Side-chain replacements in a nanobody designed against a Pyrobaculum ArsR-type protein

The target was an HTH arsR-type domain-containing protein from Pyrobaculum, or possibly one domain of it: MPRSKVVLEFVRGRGCVRVSDVAEAFGISRPSAARHLRKLRDAGFLRMYALGPVAYYCIGQFMESMAKHPLWGRFIEAVRRRADGRPLASIRLSKLLRAVGIEPVAVNLMTAAQLLRQMFSRCERRGKTQVCLK

The starting binder was a nanobody (VHH) of 122 residues: QVQLQESGGGLVQAGGSLRLSCAASGTTSGIVAWGWYRQAPGKERELVASITSFGKTKYADSVKGRFTISRDNAKNTVYLQMNSLKPEDTAVYYCAVIDISGSRDLDEPDYWGQGTQVTVSS

Predicted structure:
């Protein structure tokens, strides 16, 4: 069983984690990983953000914490580049996720869509493309 | 290593107020919580107030409603505003921090200040 400080250090290194990330990293059950993360949240060391059925536990505000993540930080920067100097951004989520090294499975597509909602005033799905207004 | 320097202690009449300050220096980026403790002669050191990086506070029952802990992140400083002071509040007050790289877990401070005397006369 990892100590609470070791789990907190793991989260601090990634900005945000899911329960499954902790379970995999420490070789513990998902219920045990969830208990560790809930204890850290309740003690005031993490914040929890629900994205449908999936919870992210973060060291701070969601966007700031995700920007520190090794892969999600790259996704955020790639989105910013595509929007730079433009009133609208056109983003193909699956394609962009793969380009930064993120498998475009359901949980990651949900996460990506949530990040876009934080970065833009409005996004509209057009087939495989998200069209987002600054 | 983190160094902590307390200030603001002194002698005050019962019913008066004091504001303690604790400035942190050195490698402060790993600090995840700050606390104020006190130790009266012949007594064990006790937690008075604590605050985490997210601003979650805890207070000893004996000081709730009278004392307020706060932070200034830009100055790496925590404060203890002590109002309605009583002779029972007389103690050496210590600042302490929990550091993520410290050897202790999240329920024990890793670094301590030298303390500042607070004396409340009747």

The site combined a helical stretch of the target, including Lys5, Leu8, Glu9 and Arg12, with the region around its Gly44–Leu46 loop. The nanobody's CDR3 loop lay along the helix, CDR2 met the target loop, and CDR1 reached target Arg12 and Phe45. Numbering is sequential along each chain and follows no antibody scheme.

All structures and binding outcomes were computed, not measured. Each variant was made from the current lead, initially the starting design, and compared with it. Replacements always refer to the binder.

1. R104Q+L106N changed two CDR3 residues. Arg104 had hydrogen-bonded through its backbone to target Lys5, and Leu106 had rested against target Ser4, Lys5, Leu8 and Phe45. Predicted binding was greatly reduced, and the starting design stayed. The variant could not be placed reliably on the target, so its contacts were unknown. A polar asparagine probably suited the greasy Leu8–Phe45 patch poorly, although the loss of arginine may also have mattered.

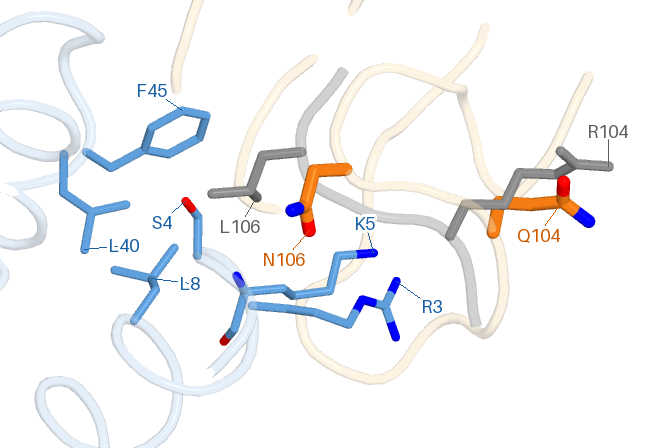
R104Q+L106N is overlaid on the lead's pose, with old side chains in gray, new ones in orange, and target residues including Lys5, Leu8 and Phe45 in blue. Dashes in these pictures mark polar contacts in a single prediction; some don't hold up in repeat predictions, and the text doesn't count them.

2. T52I+R104Y involved both CDR2 and CDR3. Thr52 had touched target Gly44 and Phe45 and hydrogen-bonded to the Gly44 backbone, while Arg104 had its main-chain bond to target Lys5. The pair was predicted to be very harmful and was dropped. No dependable complex emerged. Isoleucine lacks the hydroxyl that threonine used for its bond, a plausible cost that could not be separated from the effect of the tyrosine.

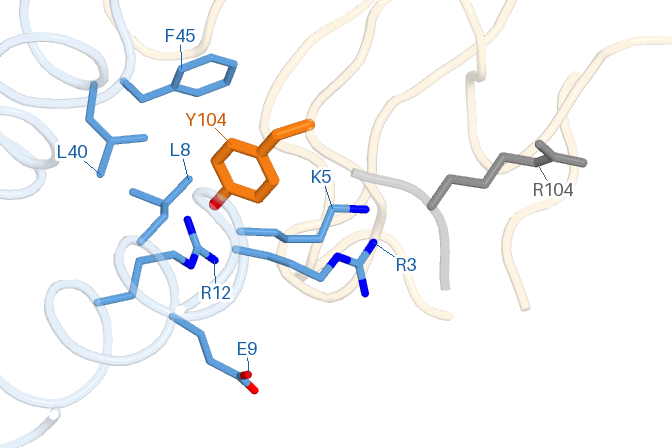
R104Y is superimposed on the lead's pose with target Arg3, Lys5 and Leu8.

3. T52Y+I100G replaced Thr52, the partner of target Gly44, and Ile100, which had lain against Leu8, Glu9 and Arg12 on the target helix. By the model, this variant was far less likely to bind. Its geometry was uncertain, but either replacement could have been responsible: glycine leaves no side chain to cover the helix, and tyrosine may have been too bulky so near the target backbone.

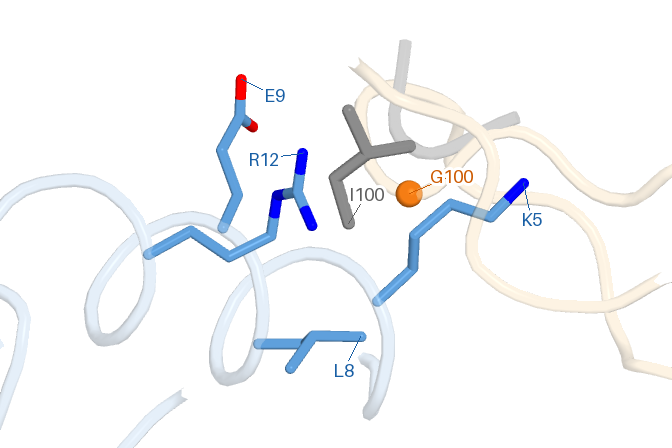
I100G is laid onto the lead's pose beside target Leu8, Glu9 and Arg12.

4. D105H+L106Y altered neighbors in CDR3. Asp105 had hydrogen-bonded to the backbone of target Lys5, and Leu106 had covered target Leu8 and Phe45. Predicted binding was reduced, though less severely than in the preceding variants, and the current lead remained. The new contacts were too uncertain to interpret. Aspartate is a good partner for exposed backbone NH groups at the start of a helix, a role histidine may have filled less well, and tyrosine's ring may have fitted the leucine's space poorly.

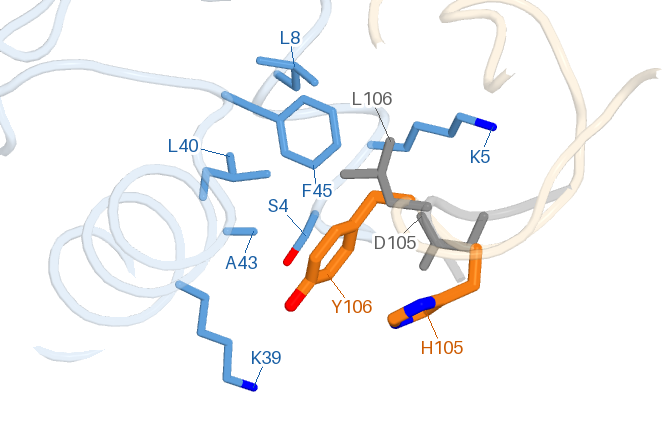
D105H+L106Y appears with target Ser4, Lys5, Leu8 and Phe45.

5. V32I+D110L paired a CDR1 replacement with one in CDR3. Val32 had contacted target Arg12 and Phe45, and Asp110 had formed a salt bridge with target Lys5. The model judged the combination very harmful and gave no trustworthy arrangement. Leucine cannot pair with a positive charge, so the lost bridge was a likely cost, although the larger residue at position 32 might also have caused crowding.

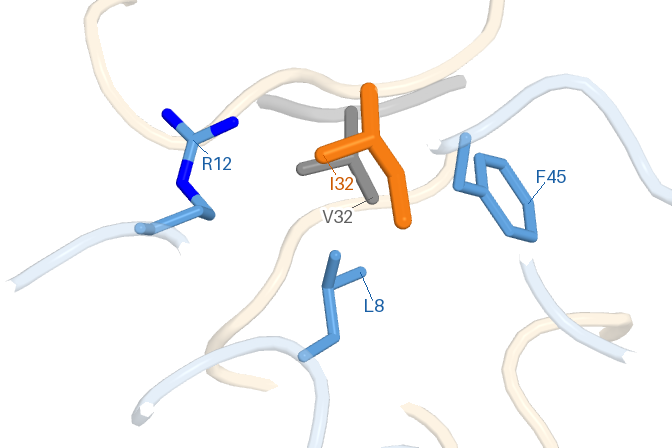
V32I is shown with target Leu8, Arg12 and Phe45.

6. I100Q+L106E exchanged the CDR3 side chains that shared target Leu8, with Ile100 also reaching target Glu9 and Arg12, and Leu106 reaching Phe45. A large reduction in predicted binding followed. No contacts could be assigned with confidence. Burying an amide or a carboxylate against hydrocarbon is costly, and the nearby positive charge of target Lys5 apparently offered too little compensation.

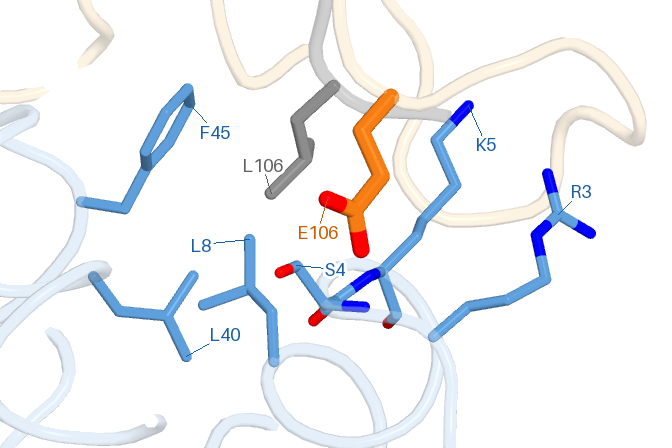
L106E is overlaid on the lead's pose near target Lys5, Leu8 and Phe45.

7. I100K+G102W replaced Ile100, which had leaned on the target helix, and Gly102, which had only grazed target Lys5. This variant was much less likely to bind, by the model, and its position was unresolved. Lysine might have been attracted to target Glu9 but also repelled by Arg12. Tryptophan could separately have crowded the interface or disturbed a loop shape that depended on glycine's flexibility.

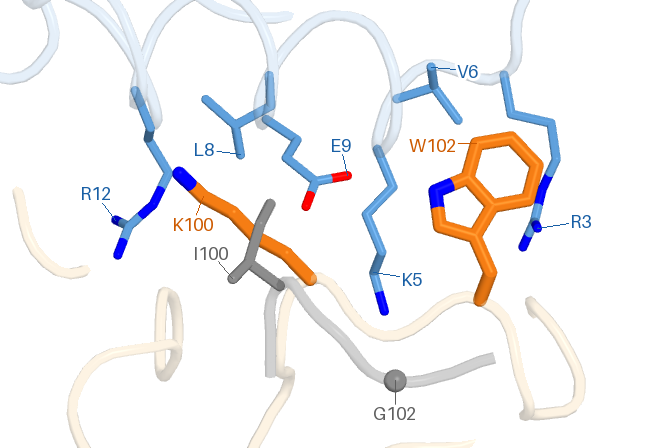
I100K+G102W is placed on the lead's pose with target Lys5, Leu8, Glu9 and Arg12.

8. V32I+I100V added a carbon at one position and removed one at the other. Both original residues had touched target Arg12, with Val32 also meeting Phe45 and Ile100 meeting Leu8 and Glu9. Predicted binding was sharply reduced. Without a reliable structure, the contacts could not explain so large an effect. Since both side chains stayed hydrophobic, exact shape probably mattered at one or both positions.

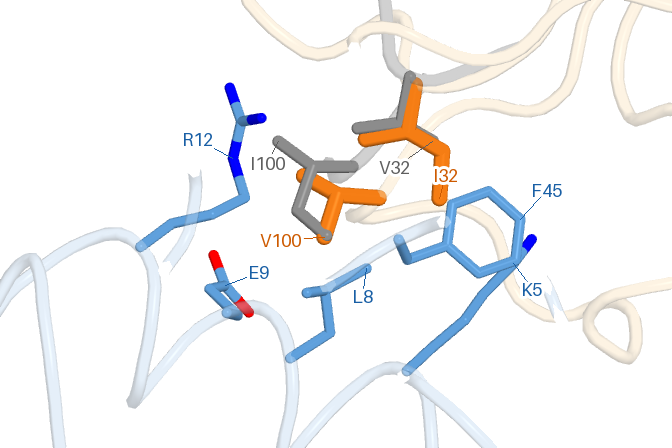
V32I+I100V is drawn with target Leu8, Glu9, Arg12 and Phe45.

9. F54I+L106T changed two residues that bordered target Phe45. Phe54 in CDR2 had also reached target Arg47, Ile59 and Gly60, while Leu106 had also touched Ser4, Lys5 and Leu8. Together the replacements were predicted to be very harmful, and the current lead was kept. The model settled on no convincing complex. Threonine, shorter and more polar than leucine, may have left the hydrophobic patch poorly covered, but this pair alone could not show which replacement was costly.

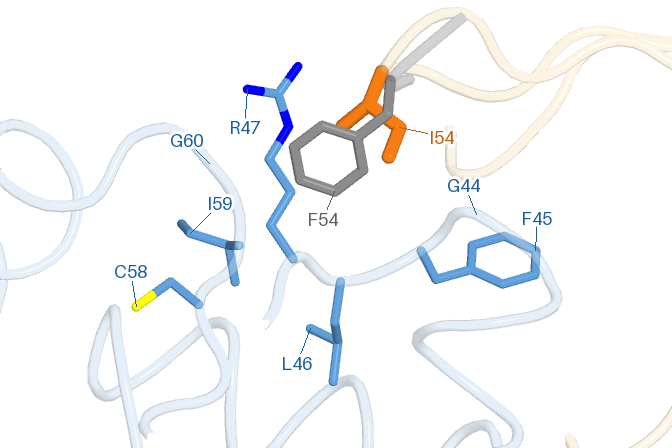
F54I is superimposed on the lead's pose among target Phe45, Arg47, Ile59 and Gly60.

10. V32Q+F54Y added polar groups at Val32, which had sat against target Arg12 and Phe45, and at Phe54, which had extended from target Phe45 toward Ile59 and Gly60. Binding became far less likely, by the model. The new contacts remained undetermined. Either the amide or the hydroxyl might have been buried without a hydrogen-bonding partner.

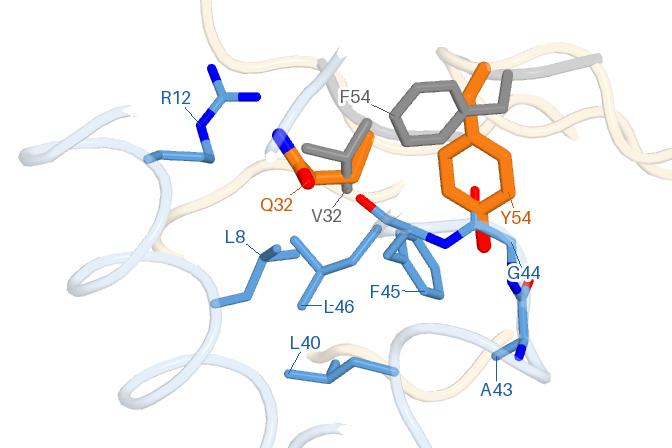
V32Q+F54Y is laid onto the lead's pose with target Arg12, Gly44 and Phe45.

11. I100R+L106M returned to Ile100 and Leu106, the binder residues flanking target Leu8. Predicted binding was again greatly reduced, with no credible placement of the nanobody. Arginine would have brought a positive charge close to target Arg12, and methionine, though hydrophobic, lacks leucine's branched shape. Either could have loosened the fit along the helix.

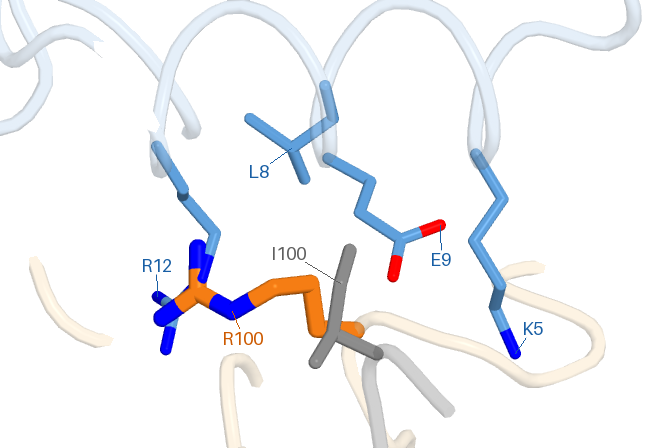
I100R is overlaid on the lead's pose beside target Leu8, Glu9 and Arg12.

12. F54Y+D105S modified the ring that had lain against target Phe45, Arg47, Ile59 and Gly60, along with the aspartate bonded to the target Lys5 backbone. The result was predicted to be very harmful, and the interface could not be described reliably. Tyrosine at position 54 had now appeared in two unfavorable pairs, which made it suspect, but serine may also have been too short to keep the aspartate's bond.

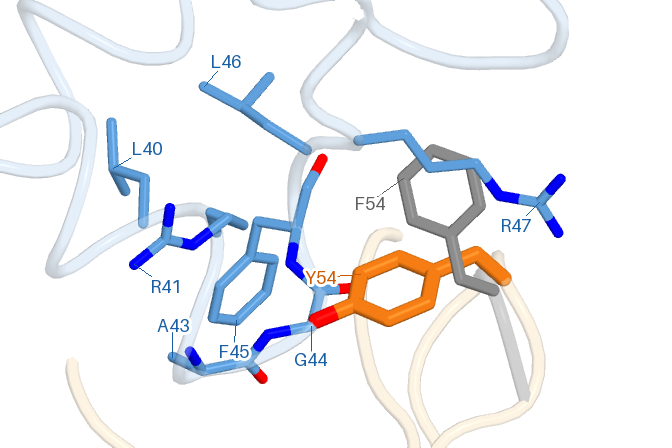
F54Y is placed on the lead's pose near target Gly44, Phe45, Leu46 and Arg47.

13. D105S+L106F replaced Asp105, with its bond to the target Lys5 backbone, and Leu106, with its contacts on target Leu8 and Phe45. The model rated this variant much less likely to bind and left its orientation in doubt. Phenylalanine preserved hydrophobicity, so its size or flat shape may have been the difficulty. The serine, shared with the previous variant, was an equally possible cause.

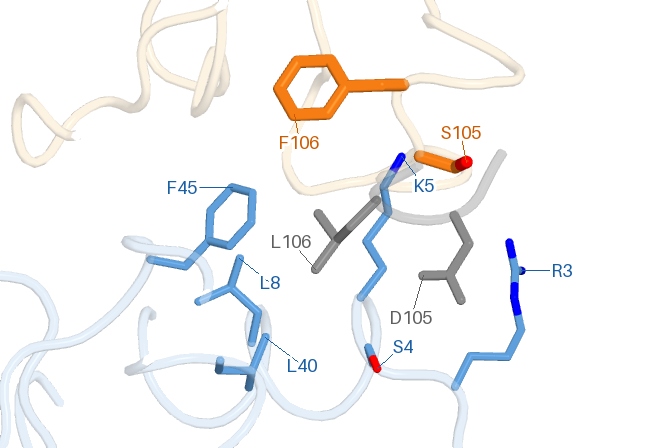
D105S+L106F is superimposed on the lead's pose with target Ser4, Lys5, Leu8 and Phe45.

14. F54I+D99Q changed Phe54, which had contacted target Phe45, Arg47, Ile59 and Gly60, and Asp99, whose backbone had bonded to target Lys5. Predicted binding was improved, and this variant became the current lead. Ile54 gave up Ile59 and Gly60, lay along target Gly44, Phe45, Leu46 and Arg47, and hydrogen-bonded to Arg47 through its own backbone. Gln99 kept the bond to Lys5, and the backbone of binder Gly102 gained one to the same residue. A smaller side chain may have let CDR2 settle against the target loop, although the glutamine could also have helped by adjusting CDR3. Because F54I was accommodated here, L106T became the likelier cause of the loss in variant 9.

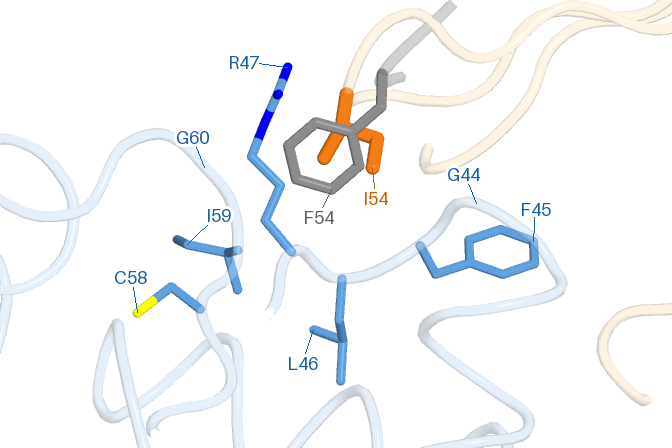
F54I appears with target Gly44, Phe45, Leu46 and Arg47.

15. T52S+I54L altered CDR2 of the new lead. Thr52 had touched target Gly44 and Phe45 and bonded to the Gly44 backbone, while Ile54 had lain along Gly44 to Arg47 and bonded to Arg47. The pair was predicted to be helpful, and both replacements were carried forward. Ser52 kept the bond and contact with Gly44 but no longer touched Phe45. Leu54 released Arg47, stayed against Gly44, Phe45 and Leu46, and formed a backbone-to-backbone hydrogen bond with Gly44. Binder Lys56 also gained contact with target Ala43. Both replacements removed a branch next to the backbone, which may have let the main chains fit together better, though neither was tested alone.

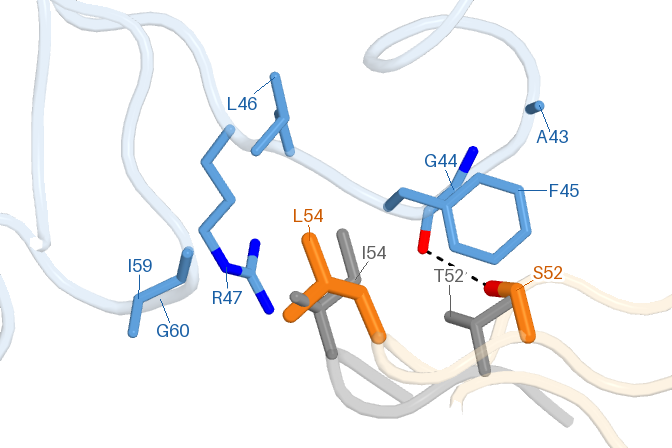
T52S+I54L is shown with target Ala43, Gly44, Phe45, Leu46 and Arg47.

The best design overall was variant 15, which differed from the start by T52S+F54L+D99Q: QVQLQESGGGLVQAGGSLRLSCAASGTTSGIVAWGWYRQAPGKERELVASISSLGKTKYADSVKGRFTISRDNAKNTVYLQMNSLKPEDTAVYYCAVIQISGSRDLDEPDYWGQGTQVTVSS

Its predicted binding was greatly improved over the starting design, and the modelled interface was moderately confident.

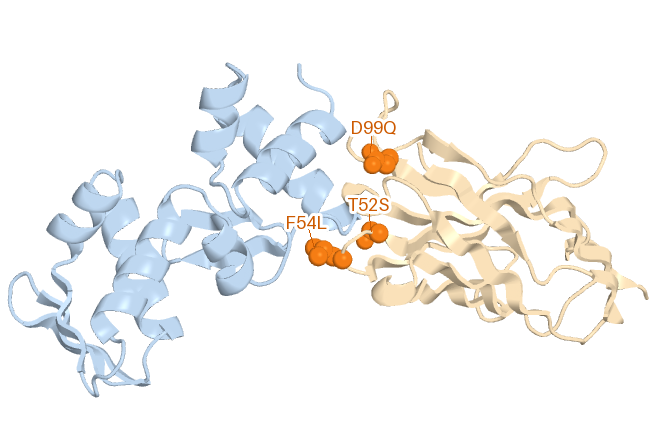
The whole final complex shows the target in pale blue and the binder in pale orange, with the side chains of T52S+F54L+D99Q as orange spheres.

Along the target helix, the predictions favored keeping binder Val32, Ile100 and Leu106, branched aliphatic residues that together covered target Leu8, Arg12 and the adjacent Phe45. Every variant that changed one of them had reduced predicted binding, even with conservative replacements, although each carried a second change. Around target Lys5, the favored designs retained the Asp110 salt bridge, the Asp105 hydrogen bond and backbone bonds from binder positions 99, 102 and 104. Position 99 accepted glutamine, whereas variants replacing Gly102 or Arg104 fared poorly, so a backbone contact was no guarantee that a side chain could be freely exchanged.

At the target's Gly44–Leu46 loop, the predictions favored a small hydroxyl-bearing residue at binder position 52 and an aliphatic one at 54, with serine and leucine the best pairing tried. They argued against combinations that put a larger side chain at 52 or tyrosine at 54, brought polar or charged groups onto the hydrophobic patch, or removed binder Asp105 or Asp110 from beside target Lys5.